# Reshaping a minibinder against a type VII secretion target

The target is a type VII secretion target protein from Micromonosporaceae, possibly a single domain of it.

Target sequence: MTLKAAIDALHTDATTWDETSGVLSRAAEEANALTLTEGQLSWASRPTGLLDTYAEIQAKVGALLAQGAQTHAELARTLDQVATAYERDDEQAAARLGGVWDVRD

Starting binder: SHREELAEVLKDFSDEVTALVIFALRLVERGASSESVKLAASVFFNDEDERVRQAAQVLYDIFAAGELTPDEAERKVLEGMRRLRDQ

Computed backbone of the complex, before any changes:
Amino acid sequence: MTLKAAIDALHTDATTWDETSGVLSRAAEEANALTLTEGQLSWASRPTGLLDTYAEIQAKVGALLAQGAQTHAELARTLDQVATAYERDDEQAAARLGGVWDVRD
Amino acid sequence: SHREELAEVLKDFSDEVTALVIFALRLVERGASSESVKLAASVFFNDEDERVRQAAQVLYDIFAAGELTPDEAERKVLEGMRRLRDQ
């Protein structure tokens, strides 16, 4: 694996993590929008506490998906930063060697 | 609709399972993708209650298989919960 191929793989991985972050964030937003009111349970049994239990499920889903989105976004940024650092070091090495890297067989 | 049958099946389950099923079906009704619904279900894969974990797996498998209309989702969830009840 060449250095450029490794750098490209890091950027590709970062893109994948960022896309997953977007999916998780969208799911969290959808979960947070589904607050249930008493009238909306007419088709289901409404035992004491079901609305409270639903609210707990909604909060847990919204919170954990948002936390996952943030974690994935942070990893994506870290991977891009690592790739960028390698790009900078490679450019400096190529400049010192008169572009030897670019003519590598 | 399958709601009356599902309500009867859900009487055999806890409030947490019932709320999870209702939550998943409401996501579909509001236009959420099946991917969003399966991600919501996956939050409960490590729940302390075995029946909650089982219900989450049923929901996850249903919504991992593809996009569903609300009617298709209600039918598949009814079938899945009925099988879980009978285990």
């Amino acid at each position: 694996m060449t250095l450029k191929a490794a750098i490209d793989a890091l950027h590709t991985d970062a893109t994948t993590w960022d896309e997953t972050s977007g999916v998780l964030s969208r799911a969290a937003e959808e979960a947070n929008a589904l607050t249930l009111t008493e009238g909306q349970l007419s088709w289901a049994s409404r035992p004491t506490g079901l609305l409270d239990t639903y609210a707990e499920i909604q909060a847990k889903v919204g919170a954990l998906l948002a936390q996952g989105a943030q974690t994935h976004a942070e990893l994506a940024r870290t991977l891009d930063q690592v790739a960028t650092a390698y790009e900078r070091d490679d450019e400096q090495a190529a400049a010192r060697l008169g572009g030897v890297w670019d003519v590598r067989d | 609709s399958h709601r009356e049958e599902l309500a009867e099946v859900l009487k055999d389950f806890s409030d947490e399972v019932t709320a999870l099923v209702i939550f998943a079906l409401r996501l579909v009704e509001r236009g959420a993708s099946s991917e969003s619904v399966k991600l919501a279900a996956s939050v409960f894969f490590n729940d302390e209650d075995e029946r909650v974990r089982q219900a989450a797996q049923v929901l996850y498998d249903i919504f991992a298989a593809g996009e569903l209309t609300p009617d298709e989702a209600e039918r598949k969830v009814l079938e899945g919960m009925r099988r879980l009840r009978d285990q």

Every structure here is a model, and each effect on binding is a prediction from computation, not an experimental measurement.

1. The first variant carries the binder swaps I22M, F23W and E35D. On helix 2, I22 touches target L41, W43 and Y54, and F23 lies against target A31, L34, Y54, I57, Q58 and V61; on helix 3, E35 meets target V23. The variant scores far below the starting binder, which remains the working design. W23 keeps the same neighbors, M22 trades target Y54 for A44, and D35 loses steady contact. Binder R26 also loses its hydrogen bonds to target Y54 and the L34 backbone, perhaps displaced by the bulky tryptophan.

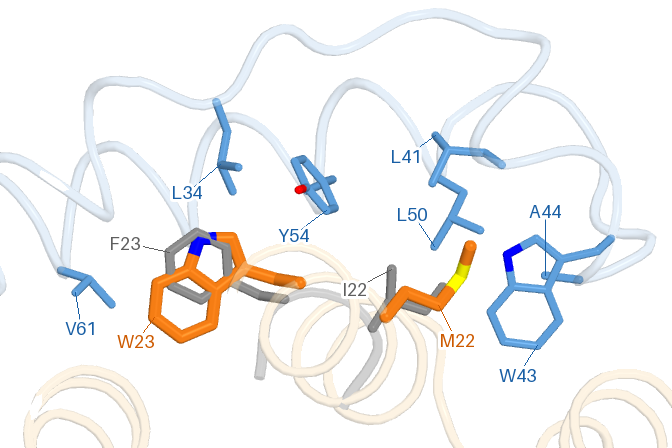
F23W and I22M near target L34, W43 and Y54, with old side chains gray, new ones orange and target residues blue. Each close-up shows one of several predicted models, with close polar atoms joined by dashes; the text counts only contacts that most of the models share.

2. Next come E16R, at a helix 2 position touching target T53, and F23Y, in the patch around target Y54 and V61. The pair is expected to hurt binding and is dropped. Both keep their contacts, but R16 brings a positive charge near target K60, and Y23 adds a hydroxyl to largely nonpolar surroundings. Either could be the cost.

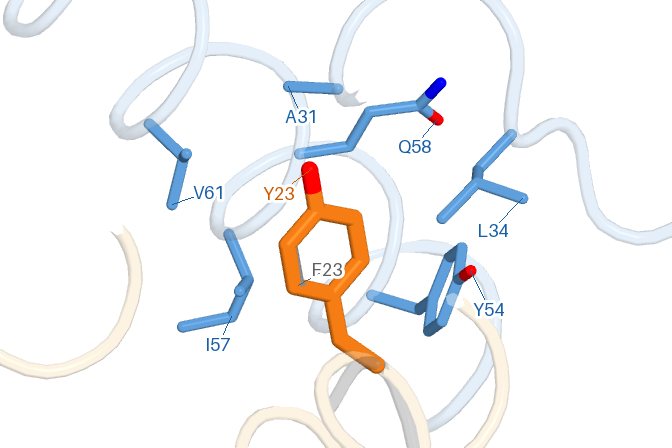
F23Y among target A31, L34, Y54 and V61.

3. L6M, L39A and V43I alter nonpolar contacts: L6 on helix 1 touches target W43, while on helix 3, L39 touches target L24 and V43 meets target K60, V61, L64 and L65. The variant scores level with the working design, which stays. M6 still touches target W43, A39 meets L65 instead of L24, and I43 loses V61. These sites seem to tolerate modest nonpolar changes, though opposing effects could cancel.

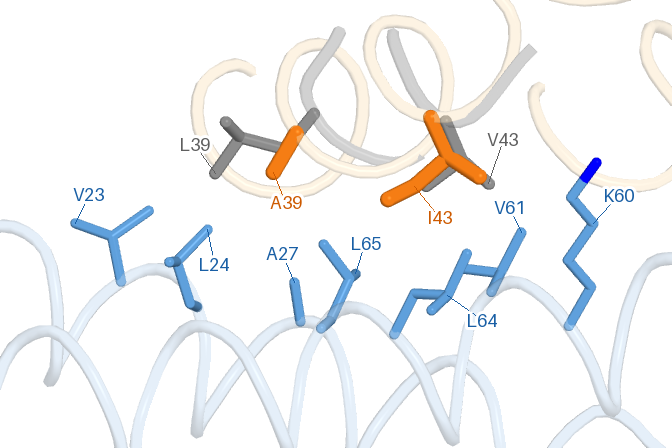
V43I and L39A beside target L24, V61, L64 and L65.

4. L20F enlarges a helix 2 residue that only grazes target I57, and E35N replaces the glutamate resting on target V23. This variant scores below the working design and is set aside. F20 gets no better hold on target I57, N35 hardly reaches V23, and binder A40 loses target V61. The ring apparently adds bulk without adding packing.

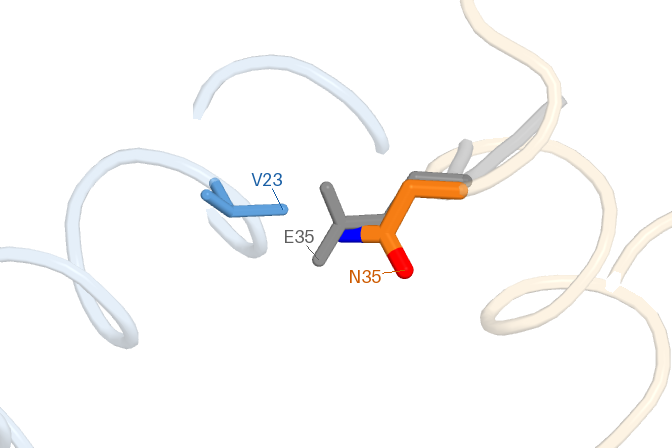
E35N next to target V23.

5. E16R, F23R and R30M change helix 2 residues that touch target T53, the Y54 patch and L34, respectively. A large loss in predicted binding rules the variant out. R16 forms a salt bridge with target E56 but sits near K60, and M30 keeps target L34. R23 hydrogen-bonds to the backbone of target A31 while giving up L34, I57 and V61, and binder R26 loses its hydrogen bonds. The new polar contacts probably cannot repay the cost of placing a charge in a hydrophobic patch.

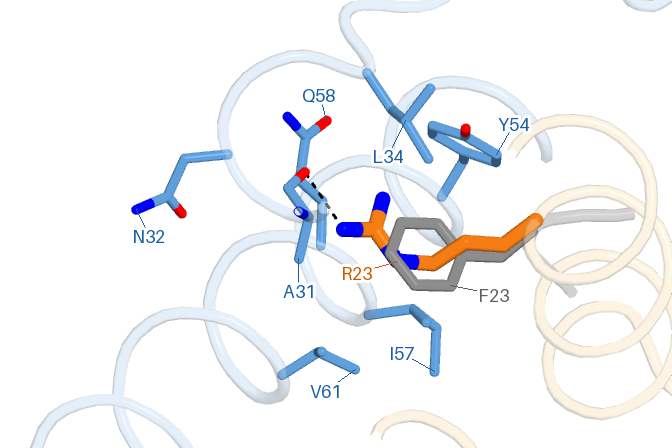
F23R near target A31, Y54 and Q58.

6. On helix 3, A40Y enlarges a residue facing target V61, and V43N replaces the valine against target K60, V61, L64 and L65. The variant falls far below the working design and is discarded. Y40 still meets target V61, but N43 keeps only L64, and binder F23 loses target I57 and V61. Tyrosine may crowd the helices apart, while asparagine is a poor partner for leucines.

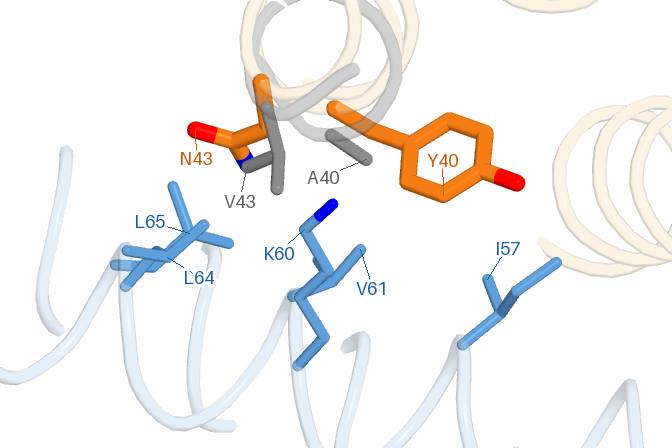
V43N and A40Y facing target K60, V61, L64 and L65.

7. D15L replaces a helix 2 aspartate lying on target L50 and T53, and L39A shortens the residue touching target L24. Together they are expected to help, and the variant becomes the working design. L15 keeps both neighbors and extends to P47 and G49 in the target's loop, while A39 meets target L65. Covering this surface with a leucine instead of a charge is the likelier source of the gain, since L39A also appears in the neutral variant 3.

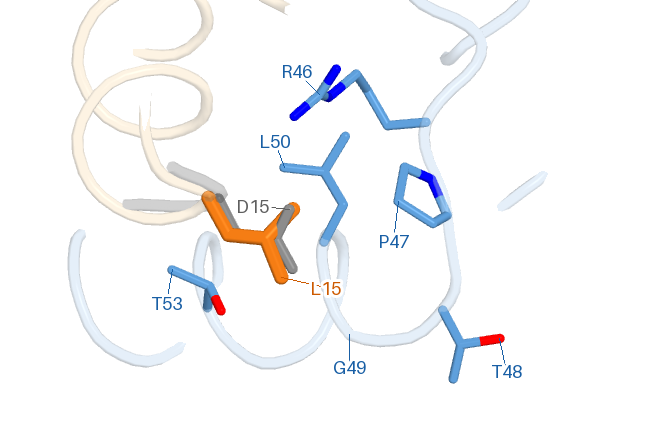
D15L beside target P47, G49, L50 and T53.

8. F23L removes the ring from the target's Y54 patch, R30N shortens a residue touching target L34, and F45L changes a loop residue with no steady target contact. The variant scores above the working design and replaces it, with all three swaps carried forward. L23 touches just target Y54 and V61, N30 keeps L34, and L45 stays off the interface. Leucine may fit more comfortably than a rigid ring, but the contacts alone do not explain the gain, and no swap is isolated.

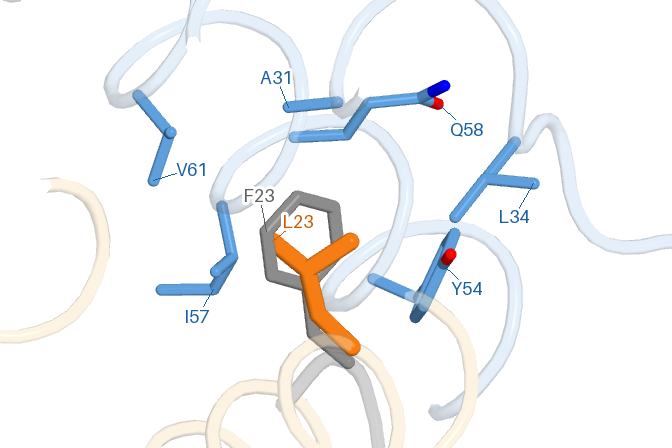
F23L among target L34, Y54, I57 and V61.

9. I22R changes a residue now touching target L41, W43, L50 and Y54, and F44L shrinks a helix 3 residue against target I57, K60 and V61. Predicted binding is about unchanged, so neither is kept. R22 retains target W43 and L50, L44 loses I57, and binder L6 and A7 slip off target W43. Arginine's long hydrocarbon stem may partly stand in for isoleucine, though it is unclear why these losses cost so little.

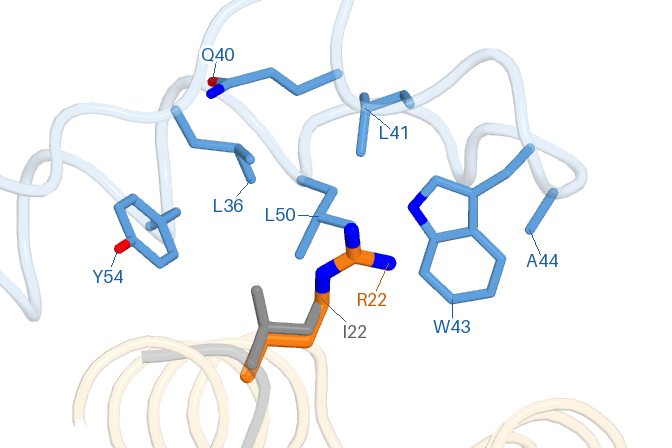
I22R near target L41, W43, L50 and Y54.

10. L20I alters the residue grazing target I57, while D47P replaces a loop aspartate that forms a salt bridge with target K60. The variant ties with the working design, which is retained. I20 now packs against target I57, and P47 makes no steady contact. Either the packing offsets the lost bridge or neither matters much.

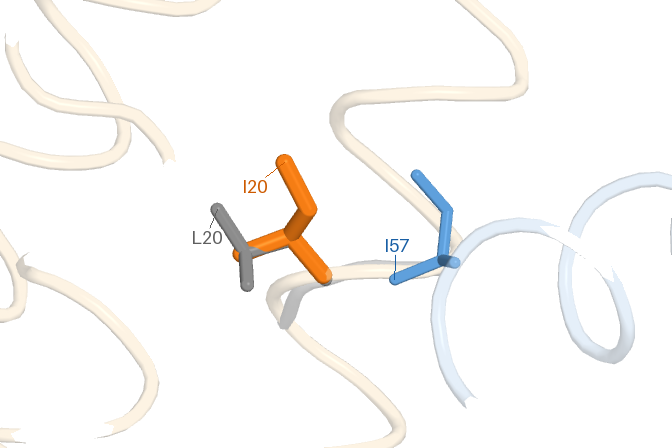
L20I next to target I57.

11. A7Y and K11Y put tyrosines on helix 1, where A7 touches target W43 and K11 has no steady partner; E35V changes the contact with target V23. The swaps are expected neither to help nor to hurt and are left behind. Y7 shifts to target S45, Y11 finds no partner, and V35 keeps V23. Aromatic bulk at this edge seems to find little to bury.

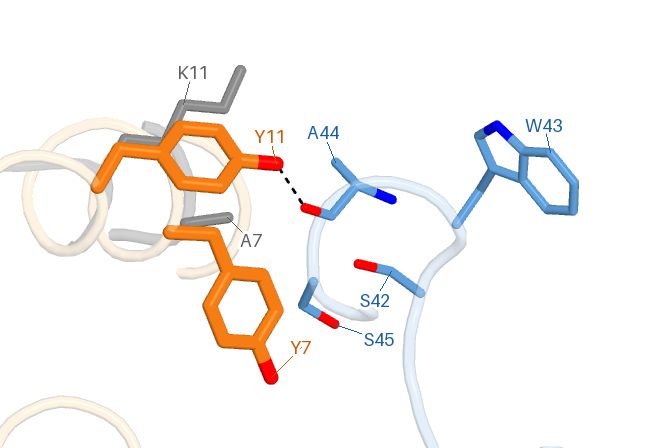
A7Y and K11Y near target W43, A44 and S45.

12. K11Q changes a residue free of the target, L20K one that brushes target I57, and L23Y one against target Y54 and V61. The result scores far below the working design and is rejected. Q11 remains free, K20 meets target I57, and Y23 adds A31, but binder E16, A19 and A39 lose target T53, I57 and L65, respectively. The larger, more polar side chains at 20 and 23 plausibly unsettle the surrounding fit.

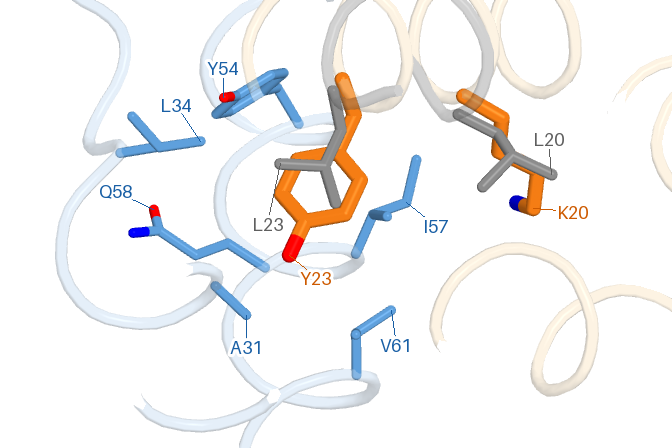
L23Y and L20K near target A31, Y54, I57 and V61.

13. K11M accompanies two helix 2 swaps: A19V, against target T53, Y54 and I57, and L23A, against target Y54 and V61. The combination is expected to hurt badly, and the working design stands. M11 only skims target S45 and R46, V19 keeps its neighbors, and A23 scarcely reaches Y54. Binder E16, T18 and I22 also lose contacts. Alanine probably leaves a hollow at 23, while valine may prop the helix away at 19.

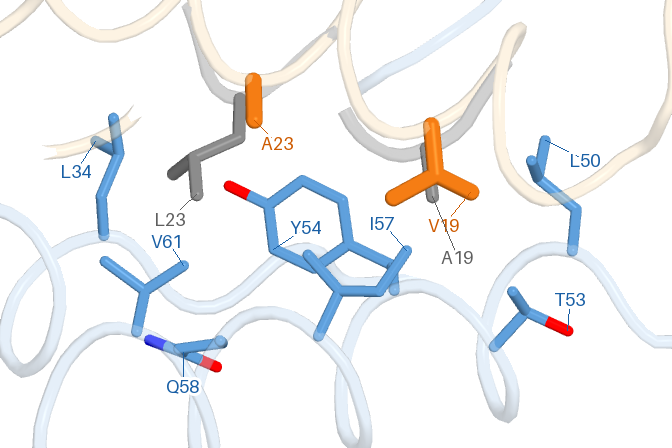
A19V and L23A facing target T53, Y54, I57 and V61.

14. R3K changes a helix 1 residue lying on target W43, and A39V enlarges the one touching target L65. This variant scores about the same as the working design and is not adopted. K3 keeps target W43, and V39 meets L24 instead of L65, apparently an even exchange of one leucine for another.

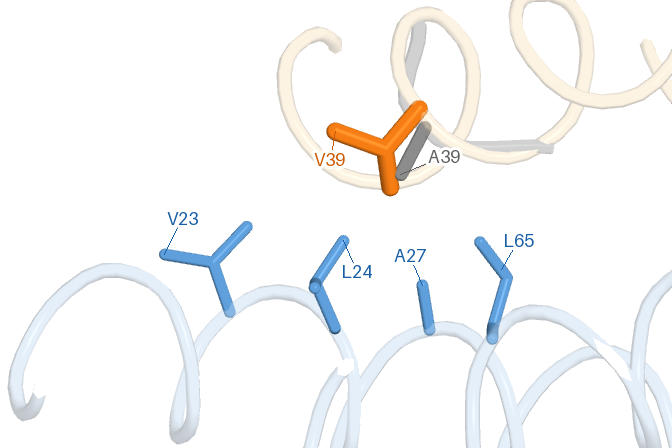
A39V near target L24 and L65.

15. R3L revisits the contact with target W43, and S36R replaces a helix 3 serine that touches target A27 and hydrogen-bonds to E30. No real change in binding is predicted, so the working design holds. L3 still touches target W43, suggesting that this contact needs no charge. R36 forms a salt bridge with target E30 but approaches target R26, so attraction and repulsion may cancel.

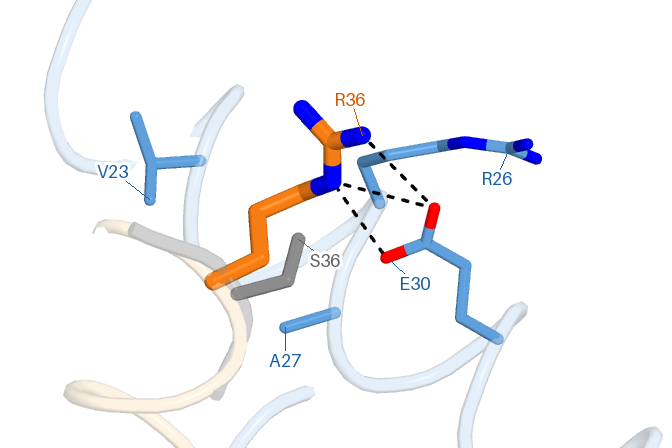
S36R beside target R26, A27 and E30.

16. L6F, L27S and A39E change residues touching target W43, target E30 and L34, and target L65, respectively. The variant scores far below the working design and is dropped. Modelling yields no reliable placement of the binder, so its new contacts are unknown. Losing the helix 2 leucine and putting a charge beside the target's leucines are both plausible causes.

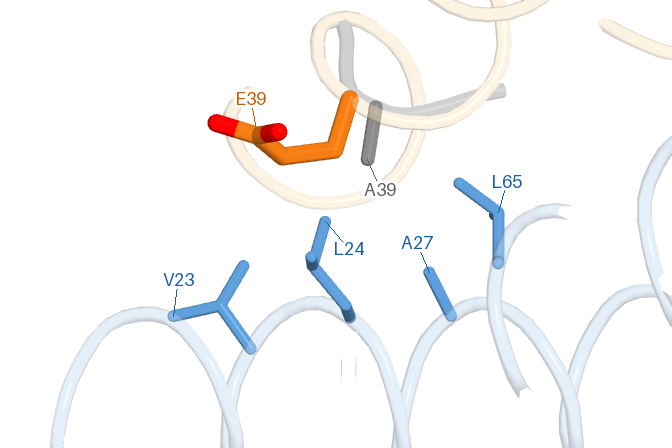
A39E, overlaid on the working design's pose, near target L24 and L65.

17. E16R, T18F and V43Y replace residues touching target T53 and I57, target L50, and target K60, L64 and L65, respectively. They are expected to hurt and are not retained. F18 gains target P47, but R16 loses its packing and sits near K60, while Y43 keeps only L64. Every variant with E16R so far loses ground, consistent with charge repulsion, and tyrosine may be too large at 43.

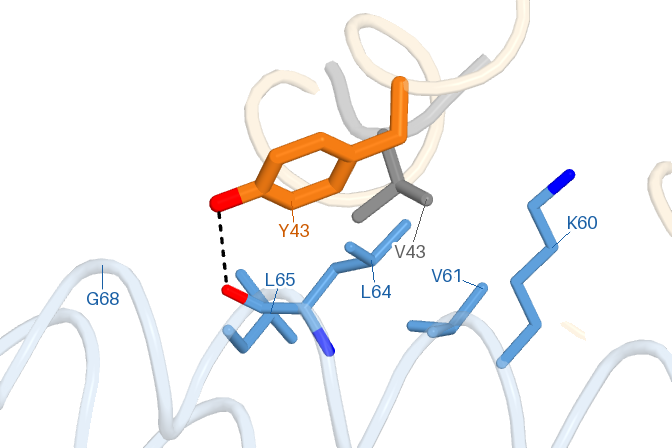
V43Y near target K60, L64 and L65.

18. L27D replaces the leucine on target E30 and L34, A32R a loop residue just brushing target E30, and A39I the alanine on target L65. Predicted binding drops steeply, leaving the working design in place. R32 gains a salt bridge and a backbone hydrogen bond with target E30, and I39 keeps L65. However, D27 hardly reaches target L34, and binder L23 loses target V61. As in variant 16, removing L27 may cost important nonpolar packing.

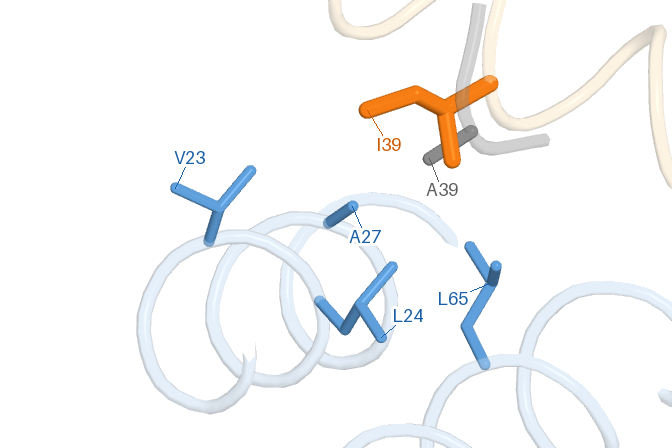
A39I near target L24, A27 and L65.

19. L15D, L23F and N30R restore starting residues at positions facing the target's P47 to T53 stretch, Y54 and V61, and L34, respectively. The variant lands far below the working design and is discarded. D15 forms a salt bridge with target R46 but loses P47 and G49. F23 regains its broad patch, R30 keeps target L34, and binder A19 loses target I57. Close nonpolar fit seems to matter more than an added salt bridge or a wider reach, though the swaps cannot be separated.

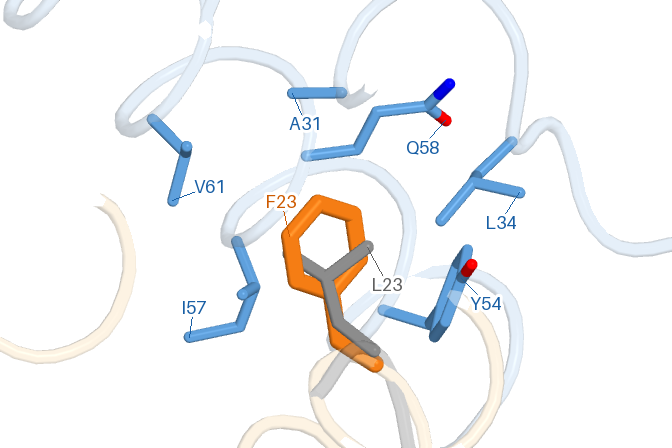
L23F among target A31, L34, Y54 and V61.

The best design is variant 8, carrying D15L, F23L, R30N, L39A and F45L. It scores far above the starting binder, and its interface is predicted with confidence.

Final binder: SHREELAEVLKDFSLEVTALVILALRLVENGASSESVKAAASVFLNDEDERVRQAAQVLYDIFAAGELTPDEAERKVLEGMRRLRDQ

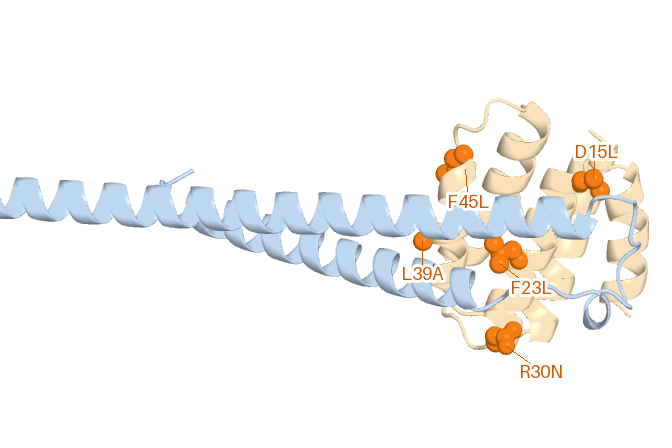
The whole final complex, with the target pale blue, the binder pale orange and side chains that differ from the start as orange spheres.

Although the swaps are all made in groups, the predictions favor a consistent pattern: well-fitted nonpolar side chains on binder helices 2 and 3. They favor leucine at 15 over target P47 to T53, a small alanine at 19, leucine at 23 against target Y54 and V61, and leucine at 27 against target L34. Binder R26 hydrogen-bonds to target Y54 and the L34 backbone and appears worth preserving. On helix 3, alanine or valine suits 39, and valine or isoleucine suits 43, facing the target's leucines. Binder positions 3, 7, 11 and 22 look more forgiving.

The predictions disfavor arginine at binder position 16 near target K60, polar replacements at 27 or 43, and an aromatic, charged or very small residue at 23. Added salt bridges bring no net predicted gain in these variants, so nonpolar fit comes first.